Mutating a minibinder against a Hyphomicrobiales cation transporter

A methionine on a short helix is the landmark of this site, which belongs to a cation transporter from Hyphomicrobiales. Nearby are an alanine-rich loop, a proline-containing loop and strands bearing positive side chains.

Target sequence: MLPDLAPILDQRRFLTIAHHVPGRIRIKFDMTALARLPNIDPAPFADLIKRIRGVKTMRINAAALTLVVDYDCAEIPSPIWARLLVADKAEIEEIFARRLS

Starting minibinder: SNEAEEDGELSPATLAEMHRTLFRAALEHIERLRRAGASEERLRKYEAKLREIFARPPRNNKEMEELIRRHMAAQREFMAQ

Computed backbone of the complex, before any changes:
């Protein structure tokens, strides 16, 4: 029922919110982490984000290491995105349990 | 000065800077592995592979994506040995 959240929990330390307005967020992956960490794979992270109810579109620029998400503010309150990057495991599980599509 | 829109094609200047930054980080990582005692033979092979991958600076997004993909594959190969 609840998906494996390791992709978020393990990779978020390399992510920053590059730009965020209600309804659209740009997340950037730290390029130098690729040079140091051989098992990093961003695809499972992107797959989890797609599953959140309220995500409208998702665009990946692999050359820029960015992900742009357009989302429905009525389904996903804007502060949720910052919580995904910093909150403890139990809160992340609750966010996903409430919002899986 | 405006930040380049990262939804589209990256400028040549941005691609060149990313190329230099990533290559430098990769070589620094090899040096850290060397100081930590990794096999010199394994490191020399890995460094040679990285220098091959980074030899041609990317000219557009597609080439940068390919460079990143090849770098990640080479890392996985090195770590699997």

At the start, the binder's acidic helix 1 meets the basic strands, helix 2 lies against the target helix carrying M31, and helix 4 runs from target A63 to P38. All structures here come from a model, and the effects on binding are predicted from them rather than measured. Each step mutates the best design so far.

Step 1. The E6K/L22K variant is predicted to bind far less avidly than the starting design. In helix 1, E6 forms a salt bridge with target K28, while L22 in helix 2 rests on target M31. The variant cannot be placed reliably. Charge repulsion and a charge on a nonpolar patch are both plausible causes.

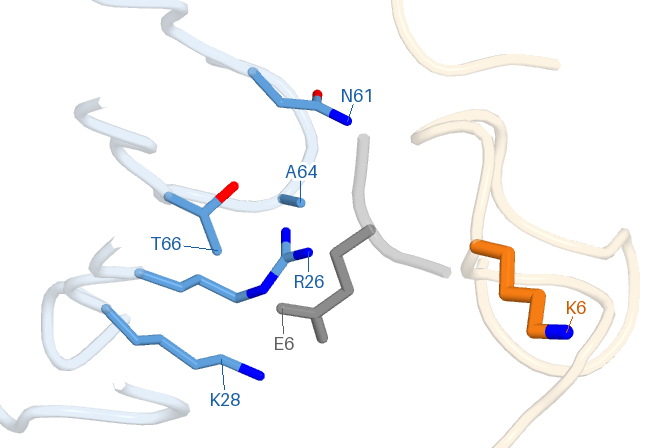
E6K laid onto the earlier pose near target K28, N61 and T66, with the old side chain gray, the new one orange and target residues blue. Dashes in these pictures mark polar contacts in a single prediction; a bond that most other predictions lack is treated as absent in the text.

Step 2. In the D7E/N61P variant, modelled recognition of the target is far poorer than at the start. Binder D7 in helix 1 pairs with target R24, R26 and R59, and binder N61 in helix 4 touches target A63. No trustworthy arrangement emerges afterward. Glutamate keeps the charge but may overreach, and proline may disturb the local backbone.

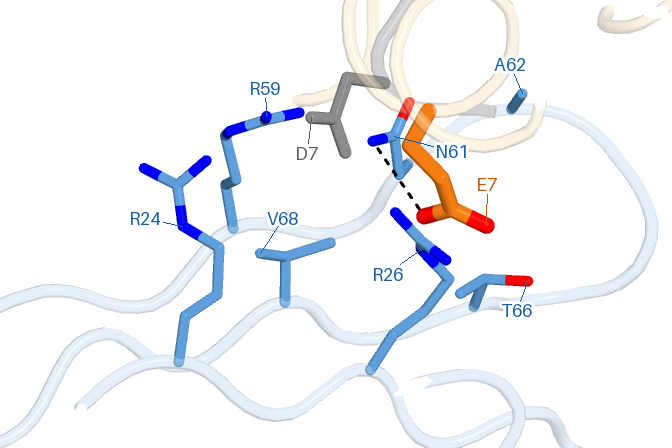
D7E beside target R24, R26 and R59.

Step 3. Assuming the binder acquires G8Y/H71Q, the complex is expected to be far less stable. The backbone of binder loop residue G8 hydrogen-bonds to target N61, and H71 in helix 4 leans on target A35. The variant's placement is uncertain, but tyrosine may not suit a turn built around glycine.

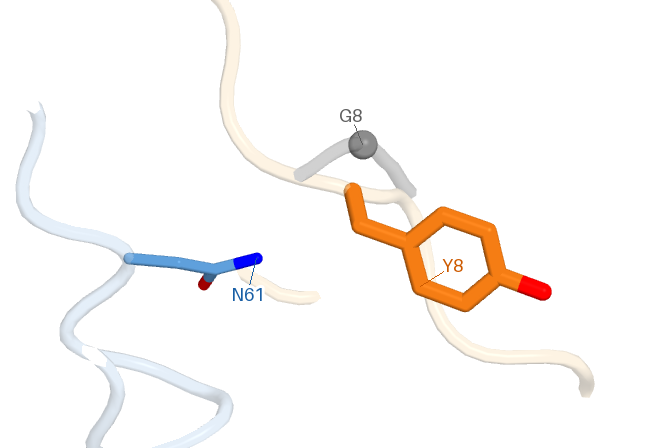
G8Y laid onto the earlier pose, beside target N61.

Step 4. With H29N/M72Q, binding rises, per the model. In helix 2, N29 keeps histidine's contact with target R36 but gives up those with A35. In helix 4, Q72 still lies against target L34 and adds a hydrogen bond to the I40 backbone. Binder R32 also stops crowding the like-charged target R36. Either the new bond or the eased repulsion could help, and both mutations carry forward.

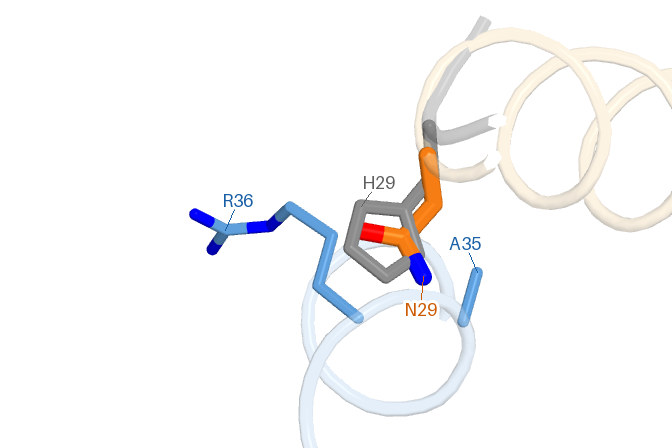
H29N next to target A35 and R36.

Step 5. When it comes to D7Y/G8L, predicted binding gets worse. Binder position 7 trades a salt bridge with target R26 for packing against R59, and L8 only grazes target N61, where glycine makes a backbone hydrogen bond. Binder E6 also loses its salt bridge to target K28. The new packing probably cannot repay these polar losses.

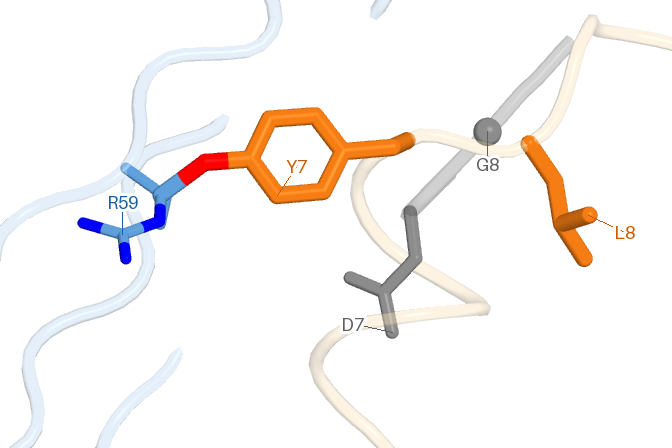
D7Y/G8L near target R59, with the old binder laid onto the new pose.

Step 6. The E6R/M18V form is computed to perform far worse than the best design so far. Binder E6 engages target K28, N61, A64 and T66, whereas R6 finds no lasting partner. In helix 2, V18 retains methionine's contact with target M31. That points toward the charge reversal beside a basic surface, though the mutations are not tested separately.

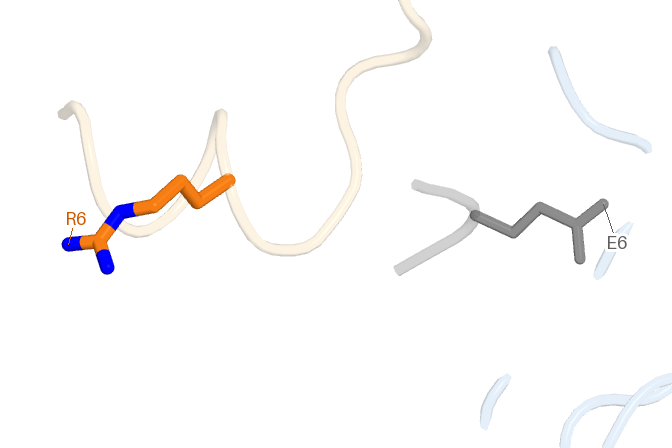
E6R with the old binder laid onto the new pose and no target residue near enough to draw.

Step 7. The M18Q/A26S variant is predicted to bind more avidly than the best design so far. Q18 stays against target M31 and adds a hydrogen bond to the A63 backbone, so glutamine seems to offer both a packing surface and a useful polar tip. In helix 2, S26 only brushes target A35, as alanine does. Elsewhere, binder L22 gains target L34 and binder M64 gains target M31, while binder T21 and H71 lose packing. Both mutations are kept.

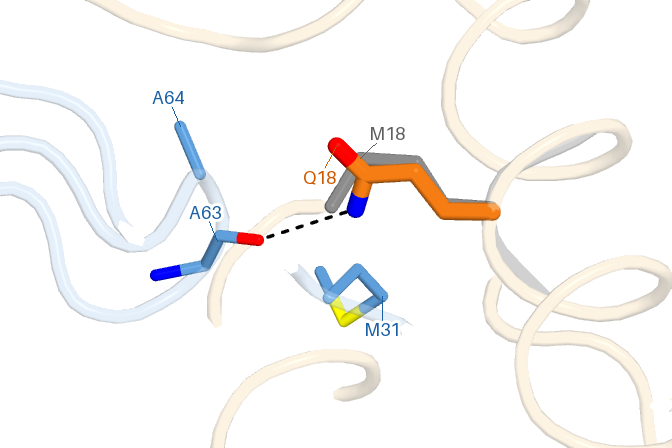
M18Q among target M31, A63 and A64.

Step 8. In the T21M/R32E variant, predicted recognition about equals that of the best design so far. Both positions lie in helix 2. Either residue at 21 hardly reaches target T32, while E32 turns a like-charge encounter with target R36 into a salt bridge. Binder E6 loses contact with target T66. The contacts do not clearly explain why the better charge pairing brings no gain, and neither mutation is kept.

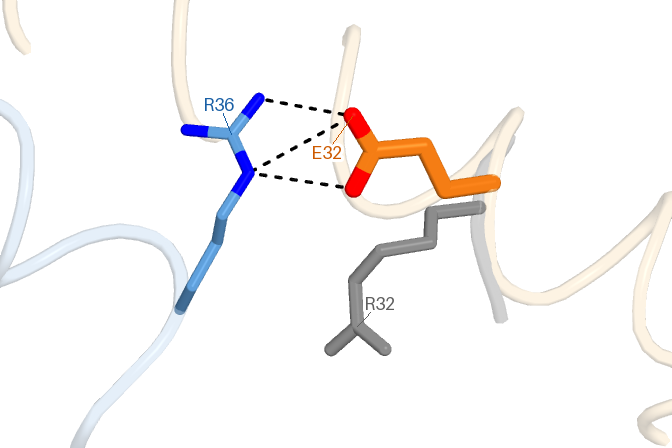
R32E beside target R36.

Step 9. Assuming the binder acquires Q18W/I68F, the modelled complex is less stable. W18 covers target M31 and A64 but lacks the hydrogen bond to A63. In helix 4, F68 keeps isoleucine's contacts with target M31 and L34 and adds A63 and L65, while binder M64 loses M31. The lost bond, or crowding by the rings, may outweigh the wider contact.

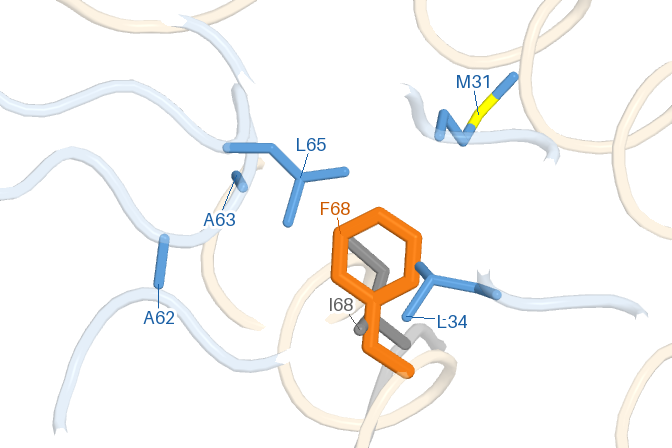
I68F among target M31, L34, A63 and L65.

Step 10. With G8A/I68K, binding drops sharply, per the model. Beforehand, G8 bonds to target N61 and I68 sits against target M31 and L34; afterward, there is no dependable geometry to inspect. Lysine would bring charge into a hydrophobic patch, and even alanine might strain the glycine turn.

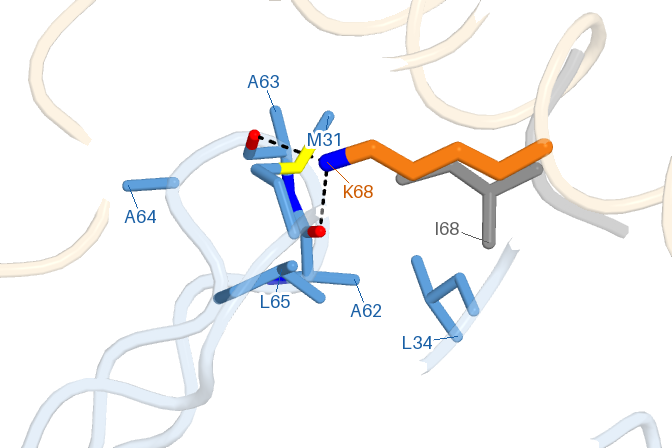
I68K near target M31, L34 and L65.

Step 11. As for L22E/A25P, predicted binding gets much worse. In helix 2, L22 nestles against target M31, L34 and A35, and A25 against target T32. The model cannot dock the variant with confidence. Burying a carboxylate is costly and proline tends to break a helix, so either could be responsible.

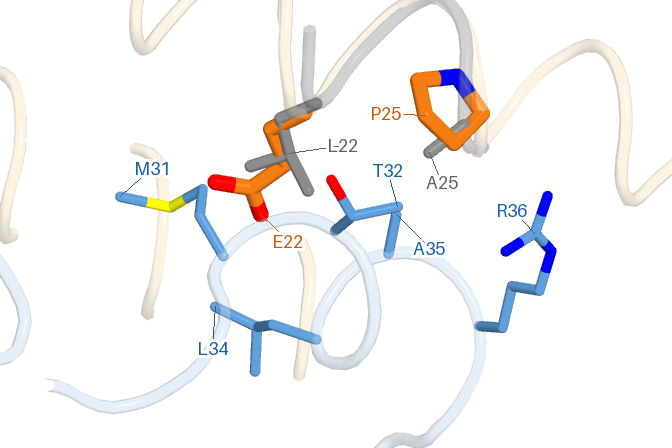
L22E/A25P facing target M31, T32, L34 and A35.

Step 12. The A38V/Q75L form is predicted to perform better than the best design so far. In helix 4, Q75 hydrogen-bonds to the backbone of target L34 and A35 and touches P38, whereas L75 packs along R36, L37 and P38. Binder D7 regains target R59, binder H71 regains target A35, and binder Q72 bonds to the target L37 backbone. Binder loop position 38 has no persistent contact either way, making leucine the likelier contributor, though it is not isolated. Both mutations carry forward.

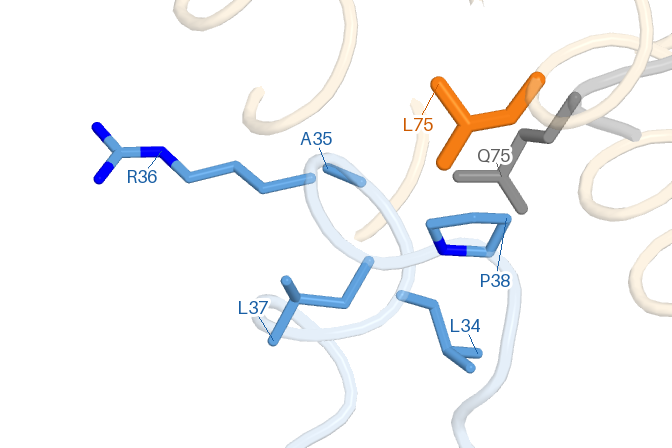
Q75L alongside target L34 through P38.

Step 13. The N29H/L75Q variant is expected to bind less avidly than the best design so far. By now N29 bonds to the target A35 backbone and touches R36, and H29 does the same. Q75 recovers its backbone bonds but gives up packing on target R36 and L37, while binder H71 loses packing and D7 loses target R59. This supports a preference for leucine at 75.

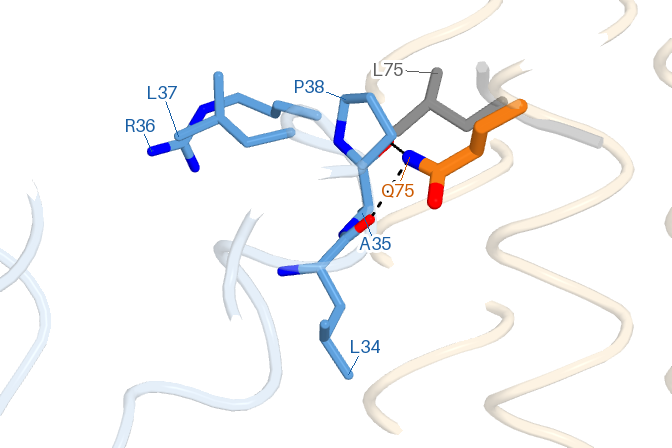
L75Q alongside target L34 through P38.

Step 14. In the Q18M/Q72R variant, computed recognition is poorer than in the best design so far. M18 touches target M31 and A64 without glutamine's bond to A63. R72 keeps the bonds to the target L37 and P38 backbone and adds L34 and I40, yet binder L22 and I68 lose target L34, and binder M64 loses target M31. The extra hydrogen bonds apparently fail to offset these losses.

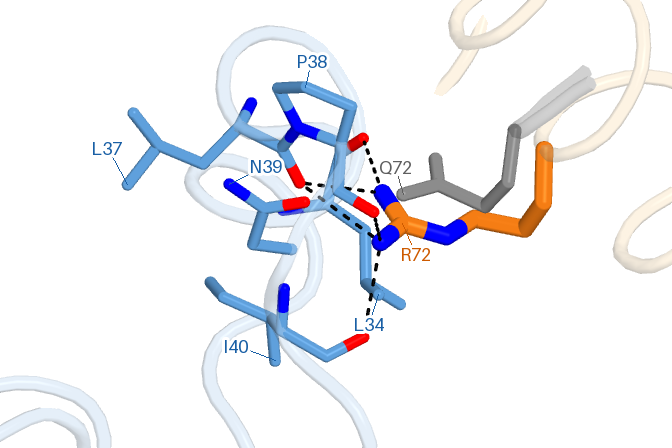
Q72R near target L34, L37, P38 and I40.

Step 15. Should the binder acquire M64S/L75F, the complex is predicted to be far less stable. In helix 4, S64 keeps target A63 but no longer reaches M31. F75 meets target P38 and N39, leaving R36 and L37. Binder I68 and H71 lose target L34, and binder N29 loses its bond to target A35. Shrinking one side chain while enlarging another may unseat the helix.

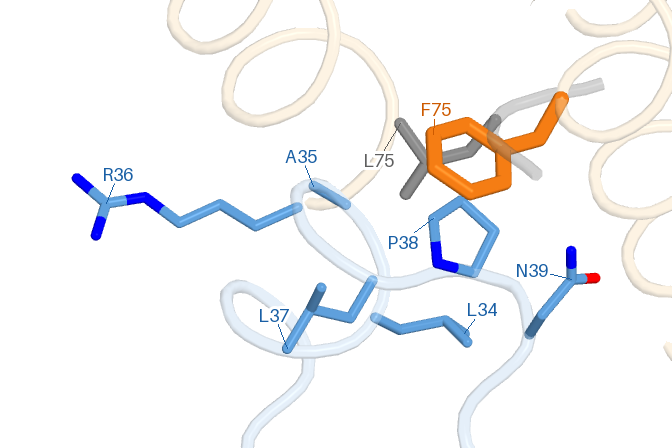
L75F near target R36, L37, P38 and N39.

Step 16. With N29Q/L75Q, binding drops, per the model. Q29 touches target R36 but lacks asparagine's bond to A35. Q75 again swaps packing on target R36 and L37 for backbone bonds, while binder H71 loses target L34 and binder Q72 loses its bond to target L37. L75Q now accompanies a decline with different partners at 29, suggesting it is a shared cause.

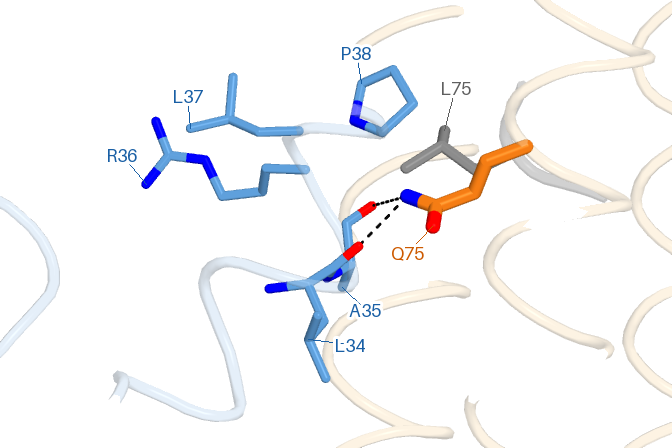
L75Q beside target L34, A35, R36, L37 and P38.

Step 17. When it comes to G8N/Q18W, modelled binding gets worse. N8 scarcely meets target N61, losing glycine's hydrogen bond. W18 spreads over target K28, M31, A63 and A64 but forfeits the bond to A63. In helix 1, binder E3 and E6 lose backbone bonds to target R26 and N61, respectively. Added bulk seems a poor exchange for this polar network.

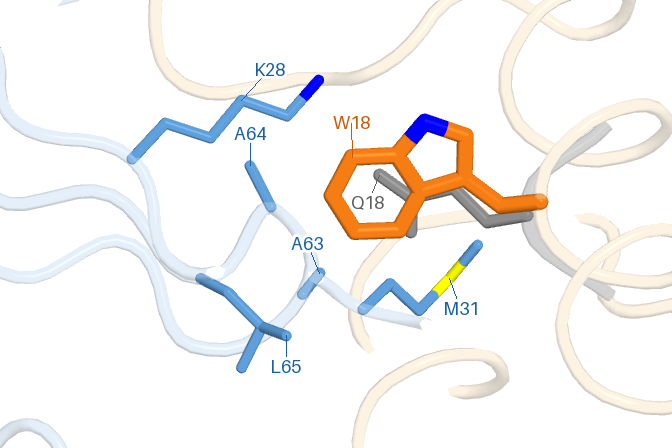
Q18W among target K28, M31, A63 and A64.

The overall best is the design from step 12, carrying M18Q/A26S/H29N/A38V/M72Q/Q75L. It is predicted to bind far better than the start, and its interface is modelled with confidence.

Final sequence: SNEAEEDGELSPATLAEQHRTLFRASLENIERLRRAGVSEERLRKYEAKLREIFARPPRNNKEMEELIRRHQAALREFMAQ

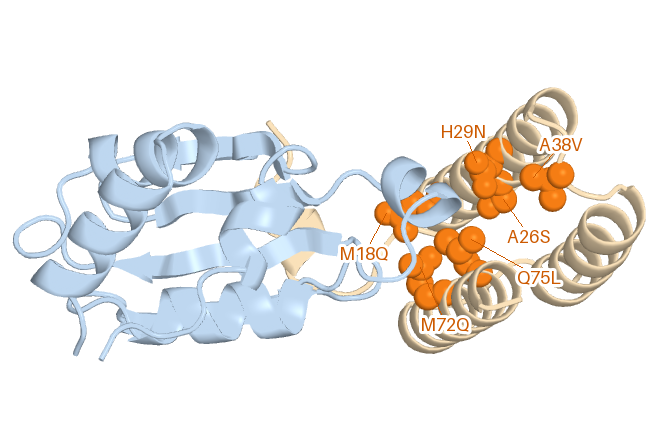
The whole final complex, with the target pale blue, the binder pale orange and side chains that differ from the start as orange spheres.

So what does this target want? At its basic strands, the predictions favor an acidic helix 1 followed by glycine: binder D7 pairs with target R24, R26 and R59, while E6 and G8 make backbone hydrogen bonds with target N61. Around target M31 and L34, they favor nonpolar, nonaromatic side chains, namely binder L22, M64 and I68, with L75 further along against target R36 through P38. Where the target offers backbone, they favor amides: binder Q18 for target A63, N29 for A35, and Q72 for L37 and P38.

The predictions argue against positive charge at binder position 6, replacing D7 or G8, charge at 22 or 68, proline at 25 or 61, serine at 64, and aromatic rings at 18, 68 or 75. Because the mutations come in pairs, each of these preferences is an inference. In general, the favored designs add hydrogen bonds while preserving the packing around target M31 and L34.